The target is a DUF35 domain-containing protein from Actinomycetota.

Target sequence: MPIPIVNYLALDPQPHLVAQQCTACKAKVFGRHNACPNCFALDFTEVDVPTTGVLKTFTIVHHDAKGVPVPYCAAVIDCGGMTVMGNIIGVDPDPEIITRGMEVQLKTYSLGNDAEGVEAIGFGFEPV

Starting minibinder: GRKEARSLIIYVDGEVSITVSVSKDGEYSISKKDYKKLMEFLSKVSEEEARDILLLISALIEQFYELINN

Computed backbone of the complex, before any changes:
């Protein structure tokens, strides 16, 4: 019943991200592509992305569009050699707590229900 | 985001504050002062870190653009 907010977030059997890998050049991308952005070949296979990763860099956002809760930490994470972007969750968005090189783990969370009771699921990365 | 808020304020690695102005038609700008600050910071980190930082900033600008147009 719950719906992932992005099509590359799979909830079963356990929450994880799914990349598309070009069969010719082996580049990995998220989301649907008509052709490989690296080599323009047309065929892809699905590849599961590791759910743990290493924090590469982060930014703490203090001012954003109206209605967006701030502050929050957006990050670039290395998940088994694939670059993944996501927010750091489960800790205060504080540079005294969040450091480059820390190990993080994919976590999902509820974004709430619509009027029909359909739950939307987002993801972020929590320090291990 | 349907409000015409135009400024994104971010602290790169918790150290360098920059303000990005984004218009609803997709143009963005950074003041010369903030650009210089960012370039100085990027010169002090590895090439890999610099690429990751720029990737993250670009993604945040695009996300912000989408939010101010919805």
């Amino acid at each position: 019943m719950p719906i992932p907010i992005v099509n590359y977030l799979a909830l079963d059997p356990q929450p994880h991200l799914v990349a598309q890998q070009c069969t010719a050049c082996k580049a990995k991308v998220f989301g649907r592509h008509n052709a490989c952005p690296n080599c323009f070949a047309l065929d892809f296979t699905e590849v599961d992305v590791p759910t743990t990763g290493v924090l590469k860099t982060f930014t703490i956002v203090h001012h954003d569009a109206k209605g967006v809760p701030v502050p929050y930490c957006a990050a670039v994470i290395d998940c088994g050699g694939m670059t993944v972007m996501g927010n750091i969750i489960g800790v205060d968005p504080d540079p005294e707590i969040i450091t480059r090189g820390m190990e993080v783990q994919l976590k999902t969370y509820s974004l709430g229900n619509d009027a029909e009771g359909v739950e939307a699921i987002g993801f972020g990365f929590e320090p291990v | 985001g349907r409000k015409e808020a135009r400024s994104l304020i971010i602290y790169v690695d918790g150290e360098v504050s920059i303000t990005v102005s984004v218009s609803k038609d997709g143009e963005y700008s950074i003041s010369k002062k903030d650009y210089k600050k960012l370039m100085e910071f990027l010169s002090k980190v590895s090439e890999e870190e610099a690429r990751d930082i720029l990737l993250l900033i670009s993604a945040l600008i695009e996300q912000f653009y989408e939010l101010i147009n919805n």

All structures and binding effects described here were predicted by computation rather than measured.

## Trial 1: L55->K

The binder substitution L55->K left computed binding essentially unchanged. Leucine, on the second helix, had rested against the target's M85, whereas lysine only grazed it. That small hydrophobic contact appeared dispensable, but nothing was gained, so the starting design remained the parent sequence.

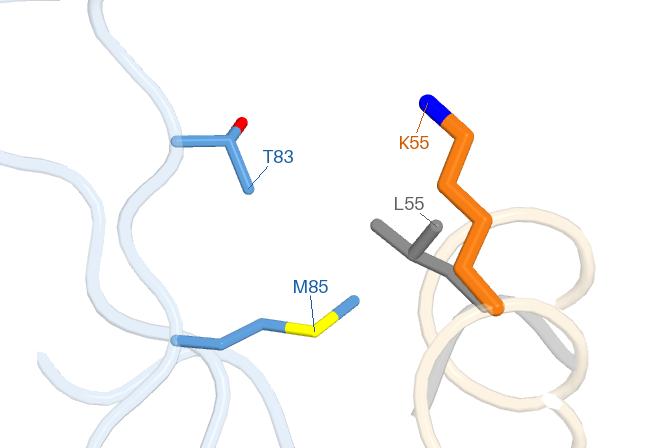
L55->K near target T83 and M85, with the old side chain in gray, the new one in orange and target residues in blue. These views use one predicted model apiece and draw its polar contacts as dashes; only those that persist from model to model count as bonds in the text.

## Trial 2: L60->F

With L60->F, the binder was predicted to bind more weakly. This helix leucine had nestled against target T59, V61 and A74, and the variant could not be placed reliably. A rigid aromatic ring may have been too bulky for the space.

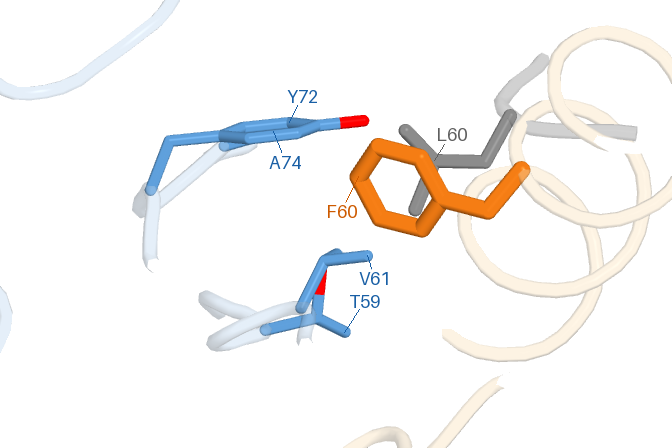
L60->F beside target T59, V61, Y72 and A74.

## Trial 3: L8->E and I9->T

Combining L8->E and I9->T in the binder's first strand sent computed binding sharply down. L8 had only brushed target V61, H63 and D64, while I9 had made backbone hydrogen bonds with H62 and H63 and leaned on H63. No dependable pose emerged. Two polar replacements may have unsettled the strand pairing, though their effects could not be separated.

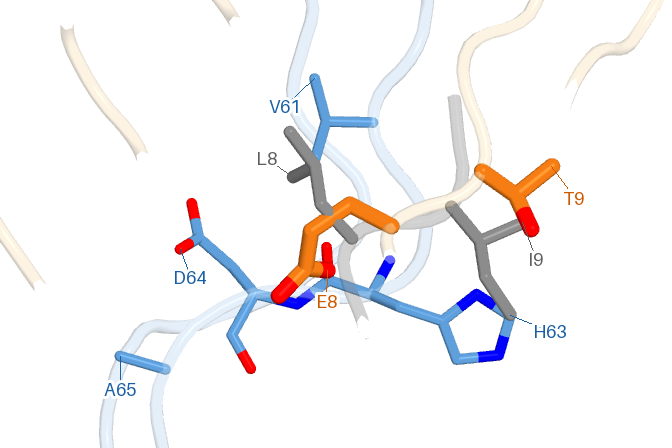
L8->E and I9->T near target V61, H63, D64 and A65.

## Trial 4: Y11->W and F64->Y

Together, Y11->W and F64->Y made little difference to predicted binding. The binder's Y11 had lain against target H62, with backbone hydrogen bonds to T59 and I60; tryptophan touched P95 instead. On the helix, tyrosine met target D64 and A65 just as phenylalanine had. The larger aromatics were tolerated as a pair but were not kept.

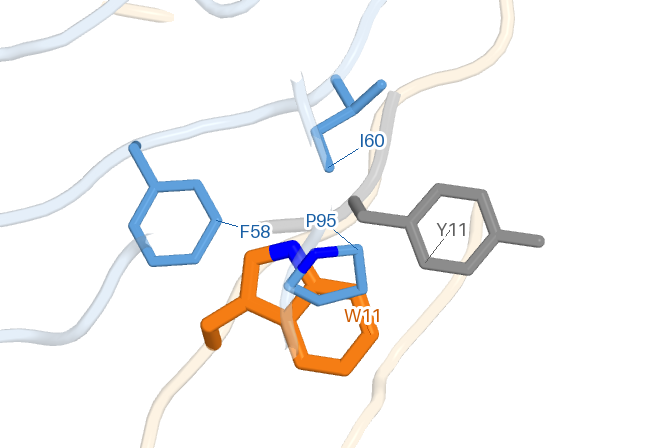
Y11->W near target F58, I60 and P95, with the old binder overlaid on the new pose.

## Trial 5: A5->P

Computed binding held about level after A5->P. Neither residue made lasting contact with the target from this binder loop, which probably explains why proline was tolerated. Hydrogen bonds from binder Y11 to target T59 and from D13 to the backbone of F58 disappeared at no evident cost. The parent sequence stayed the same.

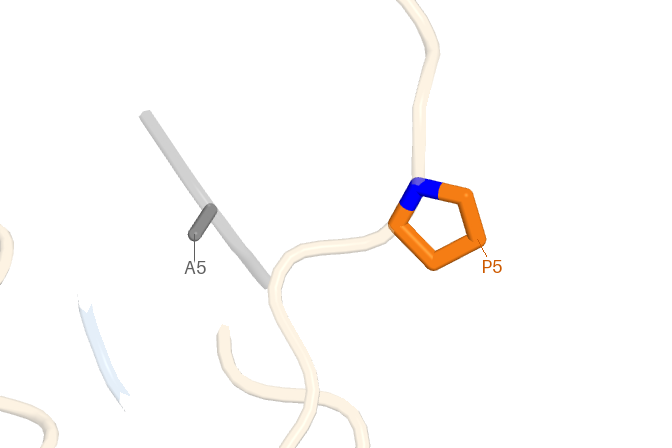
A5->P, with the old binder overlaid on the new pose and no target residue close enough to show.

## Trial 6: F64->H

The F64->H variant was predicted to bind more tightly, and it became the parent sequence. Histidine sat against target D64 and A65, as phenylalanine had. Binder L8 also settled onto target D64, while Y11 lost its hydrogen bond to T59 and D13 lost those to T57 and the F58 backbone, apart from its strand pairing. A smaller side chain may have fitted better against this target loop, but the contacts gave no clear explanation.

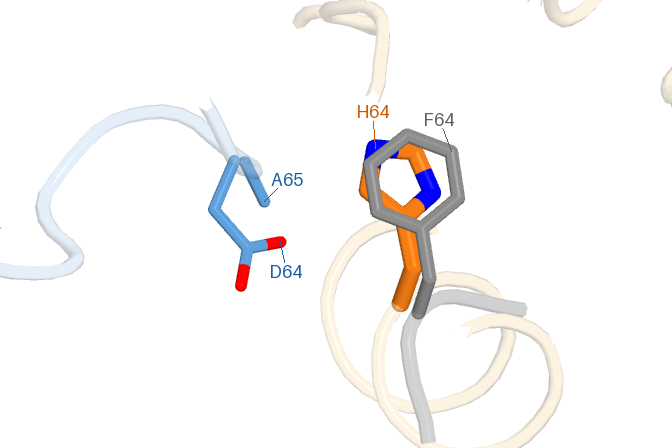
F64->H against target D64 and A65.

## Trial 7: R6->E

Computed binding went down with R6->E. From the binder's N-terminal loop, arginine had hydrogen-bonded to target H63 and stretched across H63, A65 and K66. Glutamate managed only a hydrogen bond to the K66 backbone. Although binder H64 gained hydrogen bonds to target D64 and A65, these apparently could not replace arginine's broad contact.

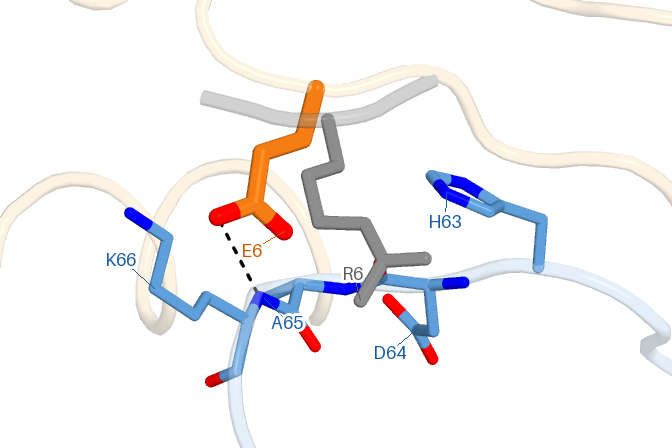
R6->E beside target H63, D64, A65 and K66.

## Trial 8: E4->Q and D52->E

A binder carrying E4->Q and D52->E was expected to bind more weakly. Its loop residue E4 had formed a salt bridge with target K66, which neutral glutamine scarcely reached. On the helix, D52 had formed a salt bridge with target K56 and touched V76; the longer glutamate lay against K56 without the bridge. Losing either charge pair, or both, could account for the decline.

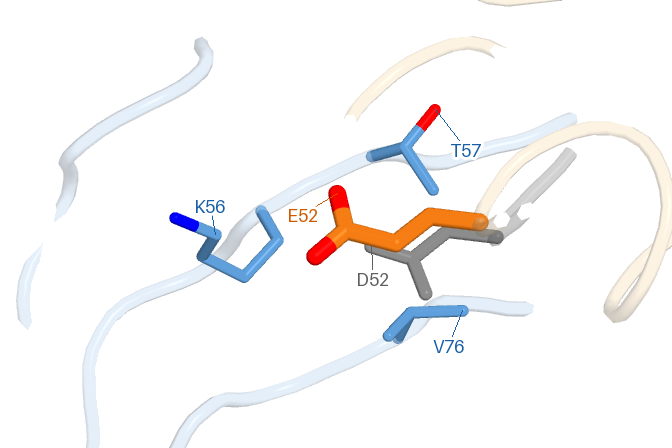
D52->E near target K56, T57 and V76.

## Trial 9: L8->S

L8->S caused a steep fall in predicted binding. The binder's leucine had rested on target D64, and with serine the complex had no trustworthy pose. So modest a contact hardly explains so large a loss. Leucine's hydrophobic bulk may also have helped hold the binder's first strand in place.

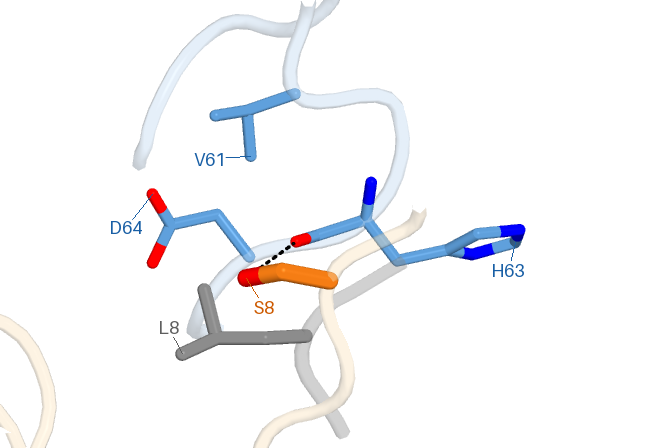
L8->S near target V61, H63 and D64.

## Trial 10: E49->D and L56->F

Computed binding dropped heavily when E49->D and L56->F were made together. The binder's E49 had formed a salt bridge with target R100, and L56 had sat amid F58, T59, A74, A75 and V76. The variant's placement was too uncertain to read new contacts. Phenylalanine may have crowded that patch, or the shorter aspartate may have fallen short of R100; neither was tested alone.

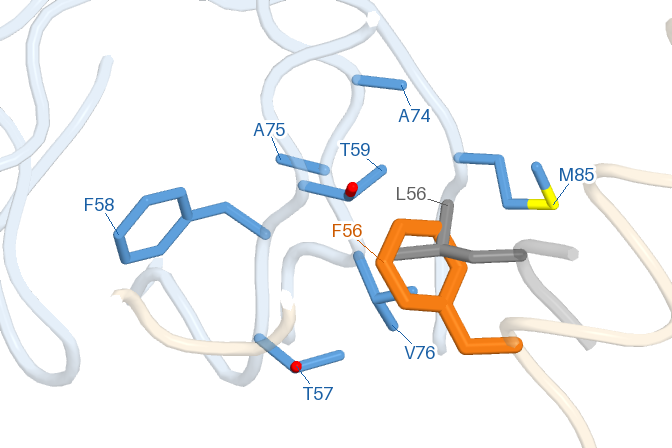
L56->F among target T57, F58, T59, A74, A75, V76 and M85.

## Trial 11: I10->V

Trimming the binder's strand with I10->V had no clear effect on predicted binding. Isoleucine had pressed against target V61, while valine only skimmed T59, I60 and V61. Binder D13 regained hydrogen bonds to target T57 and F58. Either branched, strand-friendly side chain seemed adequate, and the parent sequence kept isoleucine.

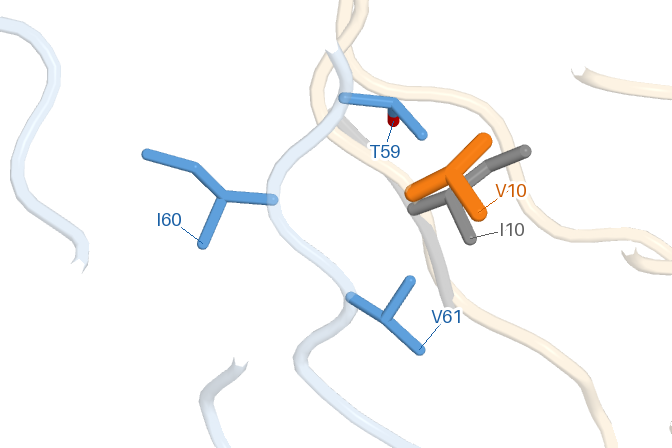
I10->V alongside target T59, I60 and V61.

## Trial 12: R6->K

After R6->K, the binder was predicted to bind more weakly. Lysine kept the positive charge but made no persistent target contact, giving up arginine's hydrogen bond to H63 and its contacts with A65 and K66. Together with the glutamate result, this suggested that arginine's reach and flat, hydrogen-bonding guanidinium group mattered more than charge alone.

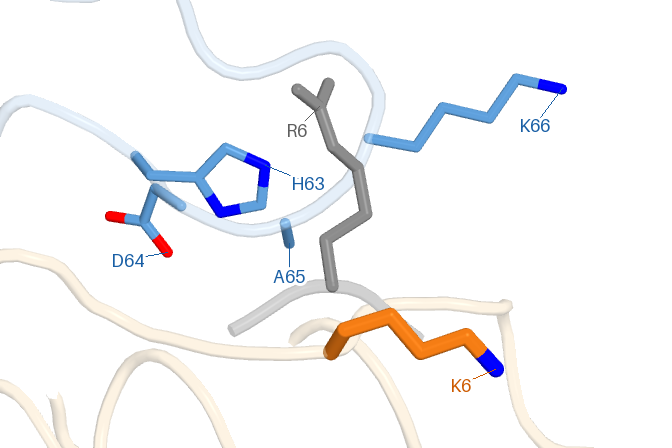
R6->K near target H63, D64, A65 and K66.

## Trial 13: L8->K

Computed binding went down a long way with L8->K. Where leucine had simply touched target D64, lysine formed a salt bridge with it and contacted V61. However, the neighboring binder residue I9 lost its backbone hydrogen bonds to target H62 and H63. The new charge pair seemingly came at the expense of strand pairing. Every polar replacement of L8 had fared badly, pointing to a need for a hydrophobic side chain.

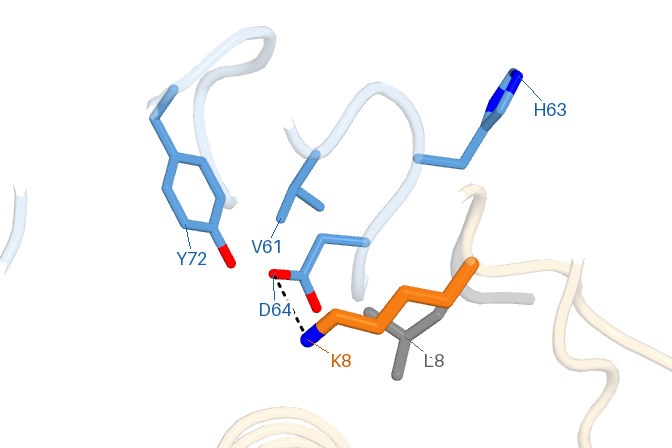
L8->K beside target V61, H63, D64 and Y72.

## Trial 14: D52->R

The charge reversal D52->R was predicted to make the binder bind far more weakly. Aspartate had paired with target K56 and touched V76, and no reliable pose was found with arginine. A long, positive side chain facing a lysine would likely bring both repulsion and crowding. The short acid appeared well matched to this spot.

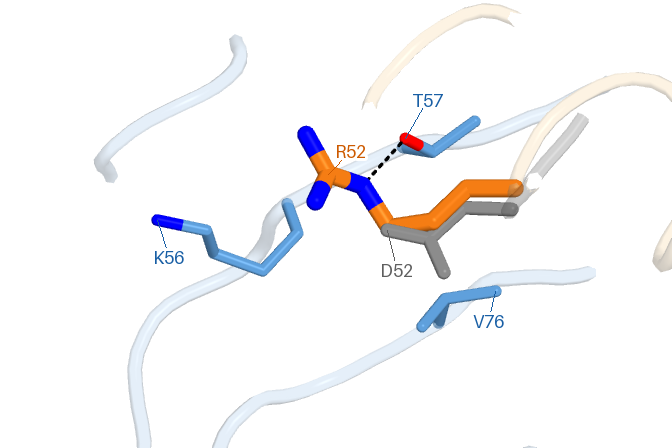
D52->R near target K56, T57 and V76.

## Trial 15: E49->V

E49->V lowered computed binding. The binder's glutamate had lain along target R100 and formed a salt bridge with it, whereas valine made only glancing contact. Elsewhere, binder S7 lost its hydrogen bond to target H63 and I53 slipped off T57, though a few other helix contacts formed. Valine seemingly gave up the charge pair without finding a replacement contact of its own.

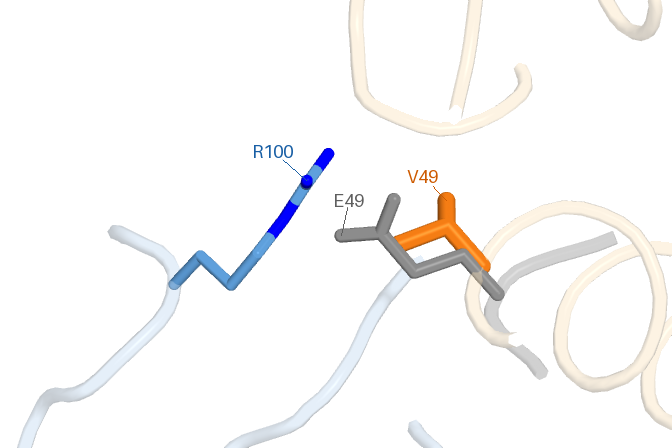
E49->V next to target R100.

## Trial 16: H64->L

Predicted binding stayed roughly where it was with H64->L. Histidine had met target D64 and A65, while leucine leaned on H63. The binder's N-terminal segment rearranged too: S7 hydrogen-bonded to target D64 instead of H63, and I9 lost its backbone bond to H63. An aromatic ring was evidently not essential here, but the parent sequence retained histidine.

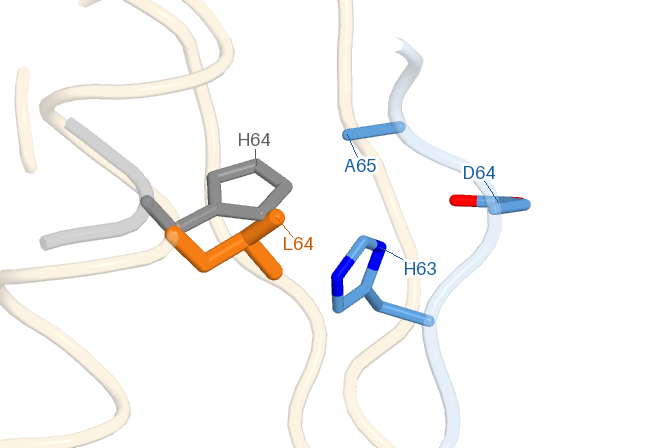
H64->L beside target H63, D64 and A65.

## Trial 17: H64->N

With H64->N, computed binding fell dramatically. The binder's histidine had covered target D64 and A65, and the asparagine variant could not be positioned with any certainty. Since phenylalanine, tyrosine and leucine had all been workable, polarity alone was unlikely to be histidine's advantage. Asparagine may offer too little packing surface, and it is also less comfortable in a helix.

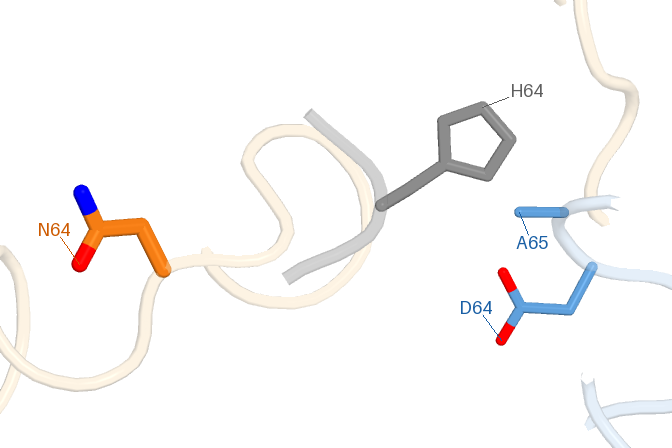
H64->N near target D64 and A65, with the variant overlaid on the earlier design's pose.

## Trial 18: Y11->Q

The Y11->Q binder was predicted to bind much more tightly and took over as the parent sequence. Glutamine preserved the backbone pairing with target I60 and formed a hydrogen bond with H62, which tyrosine had merely rested against. Binder D13 also recovered its hydrogen bonds to target T57 and the F58 backbone. A slim, flexible amide probably suited this strand edge better than a large ring, in keeping with the lack of gain when tryptophan was tried.

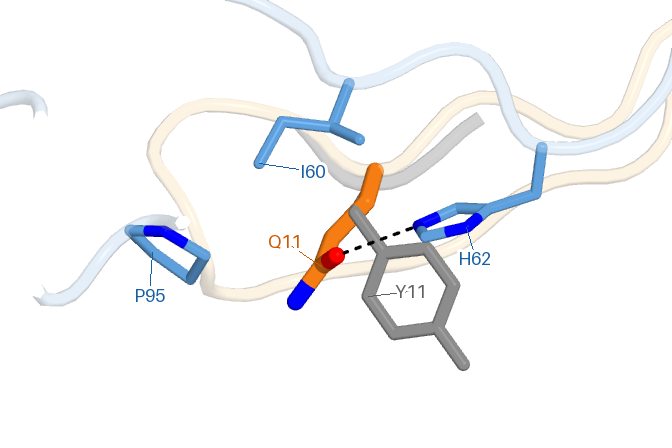
Y11->Q near target I60, H62 and P95.

## Trial 19: E49->I and L55->R

Computed binding went up with E49->I and L55->R, and both were kept. On the binder's helix, isoleucine gave up the salt bridge to target R100 and settled against K56. Arginine lay on target M85, which leucine had by then only brushed. At the N-terminus, binder E4 gained a salt bridge to target K66, and R6 gained contacts with H63 and A65. Isoleucine may have found packing that the shorter valine missed, and arginine may have covered M85 better than lysine, but neither substitution could be credited alone.

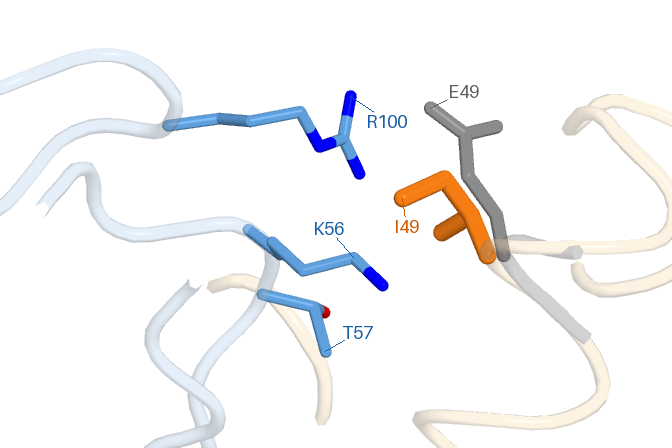
E49->I near target K56, T57 and R100.

## The resulting design

The best design carried Y11->Q, E49->I, L55->R and F64->H. It was predicted to bind far more tightly than the start, with a confidently modelled interface.

Final sequence: GRKEARSLIIQVDGEVSITVSVSKDGEYSISKKDYKKLMEFLSKVSEEIARDILRLISALIEQHYELINN

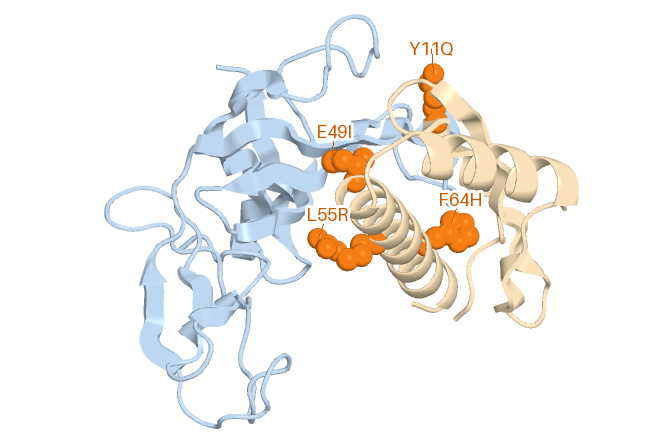
The final complex, with the target in pale blue, the binder in pale orange and side chains that differ from the start as orange spheres.

## What this target wants

The predictions favored a binder strand paired along the target's F58 to H63, held by backbone hydrogen bonds from I9, Q11 and D13. They preferred leucine at binder position 8, a branched hydrophobic residue at 10, and glutamine at 11 to hydrogen-bond with target H62. Arginine at 6 reached target H63, A65 and K66, while the acids E4 and D13 paired with K66 and R100.

On the helix, the models favored binder L56 and L60 against the target's sheet around V61, A74 and V76, and a short acid at 52 facing K56. Histidine or leucine worked best at binder position 64, and I49 with R55 was favored as a pair.

The predictions argued against polar residues at binder position 8, lysine or glutamate at 6, valine alone at 49, arginine at 52, asparagine at 64, and phenylalanine at 60 and possibly 56. Above all, they favored keeping the strand pairing intact, even over gaining a salt bridge.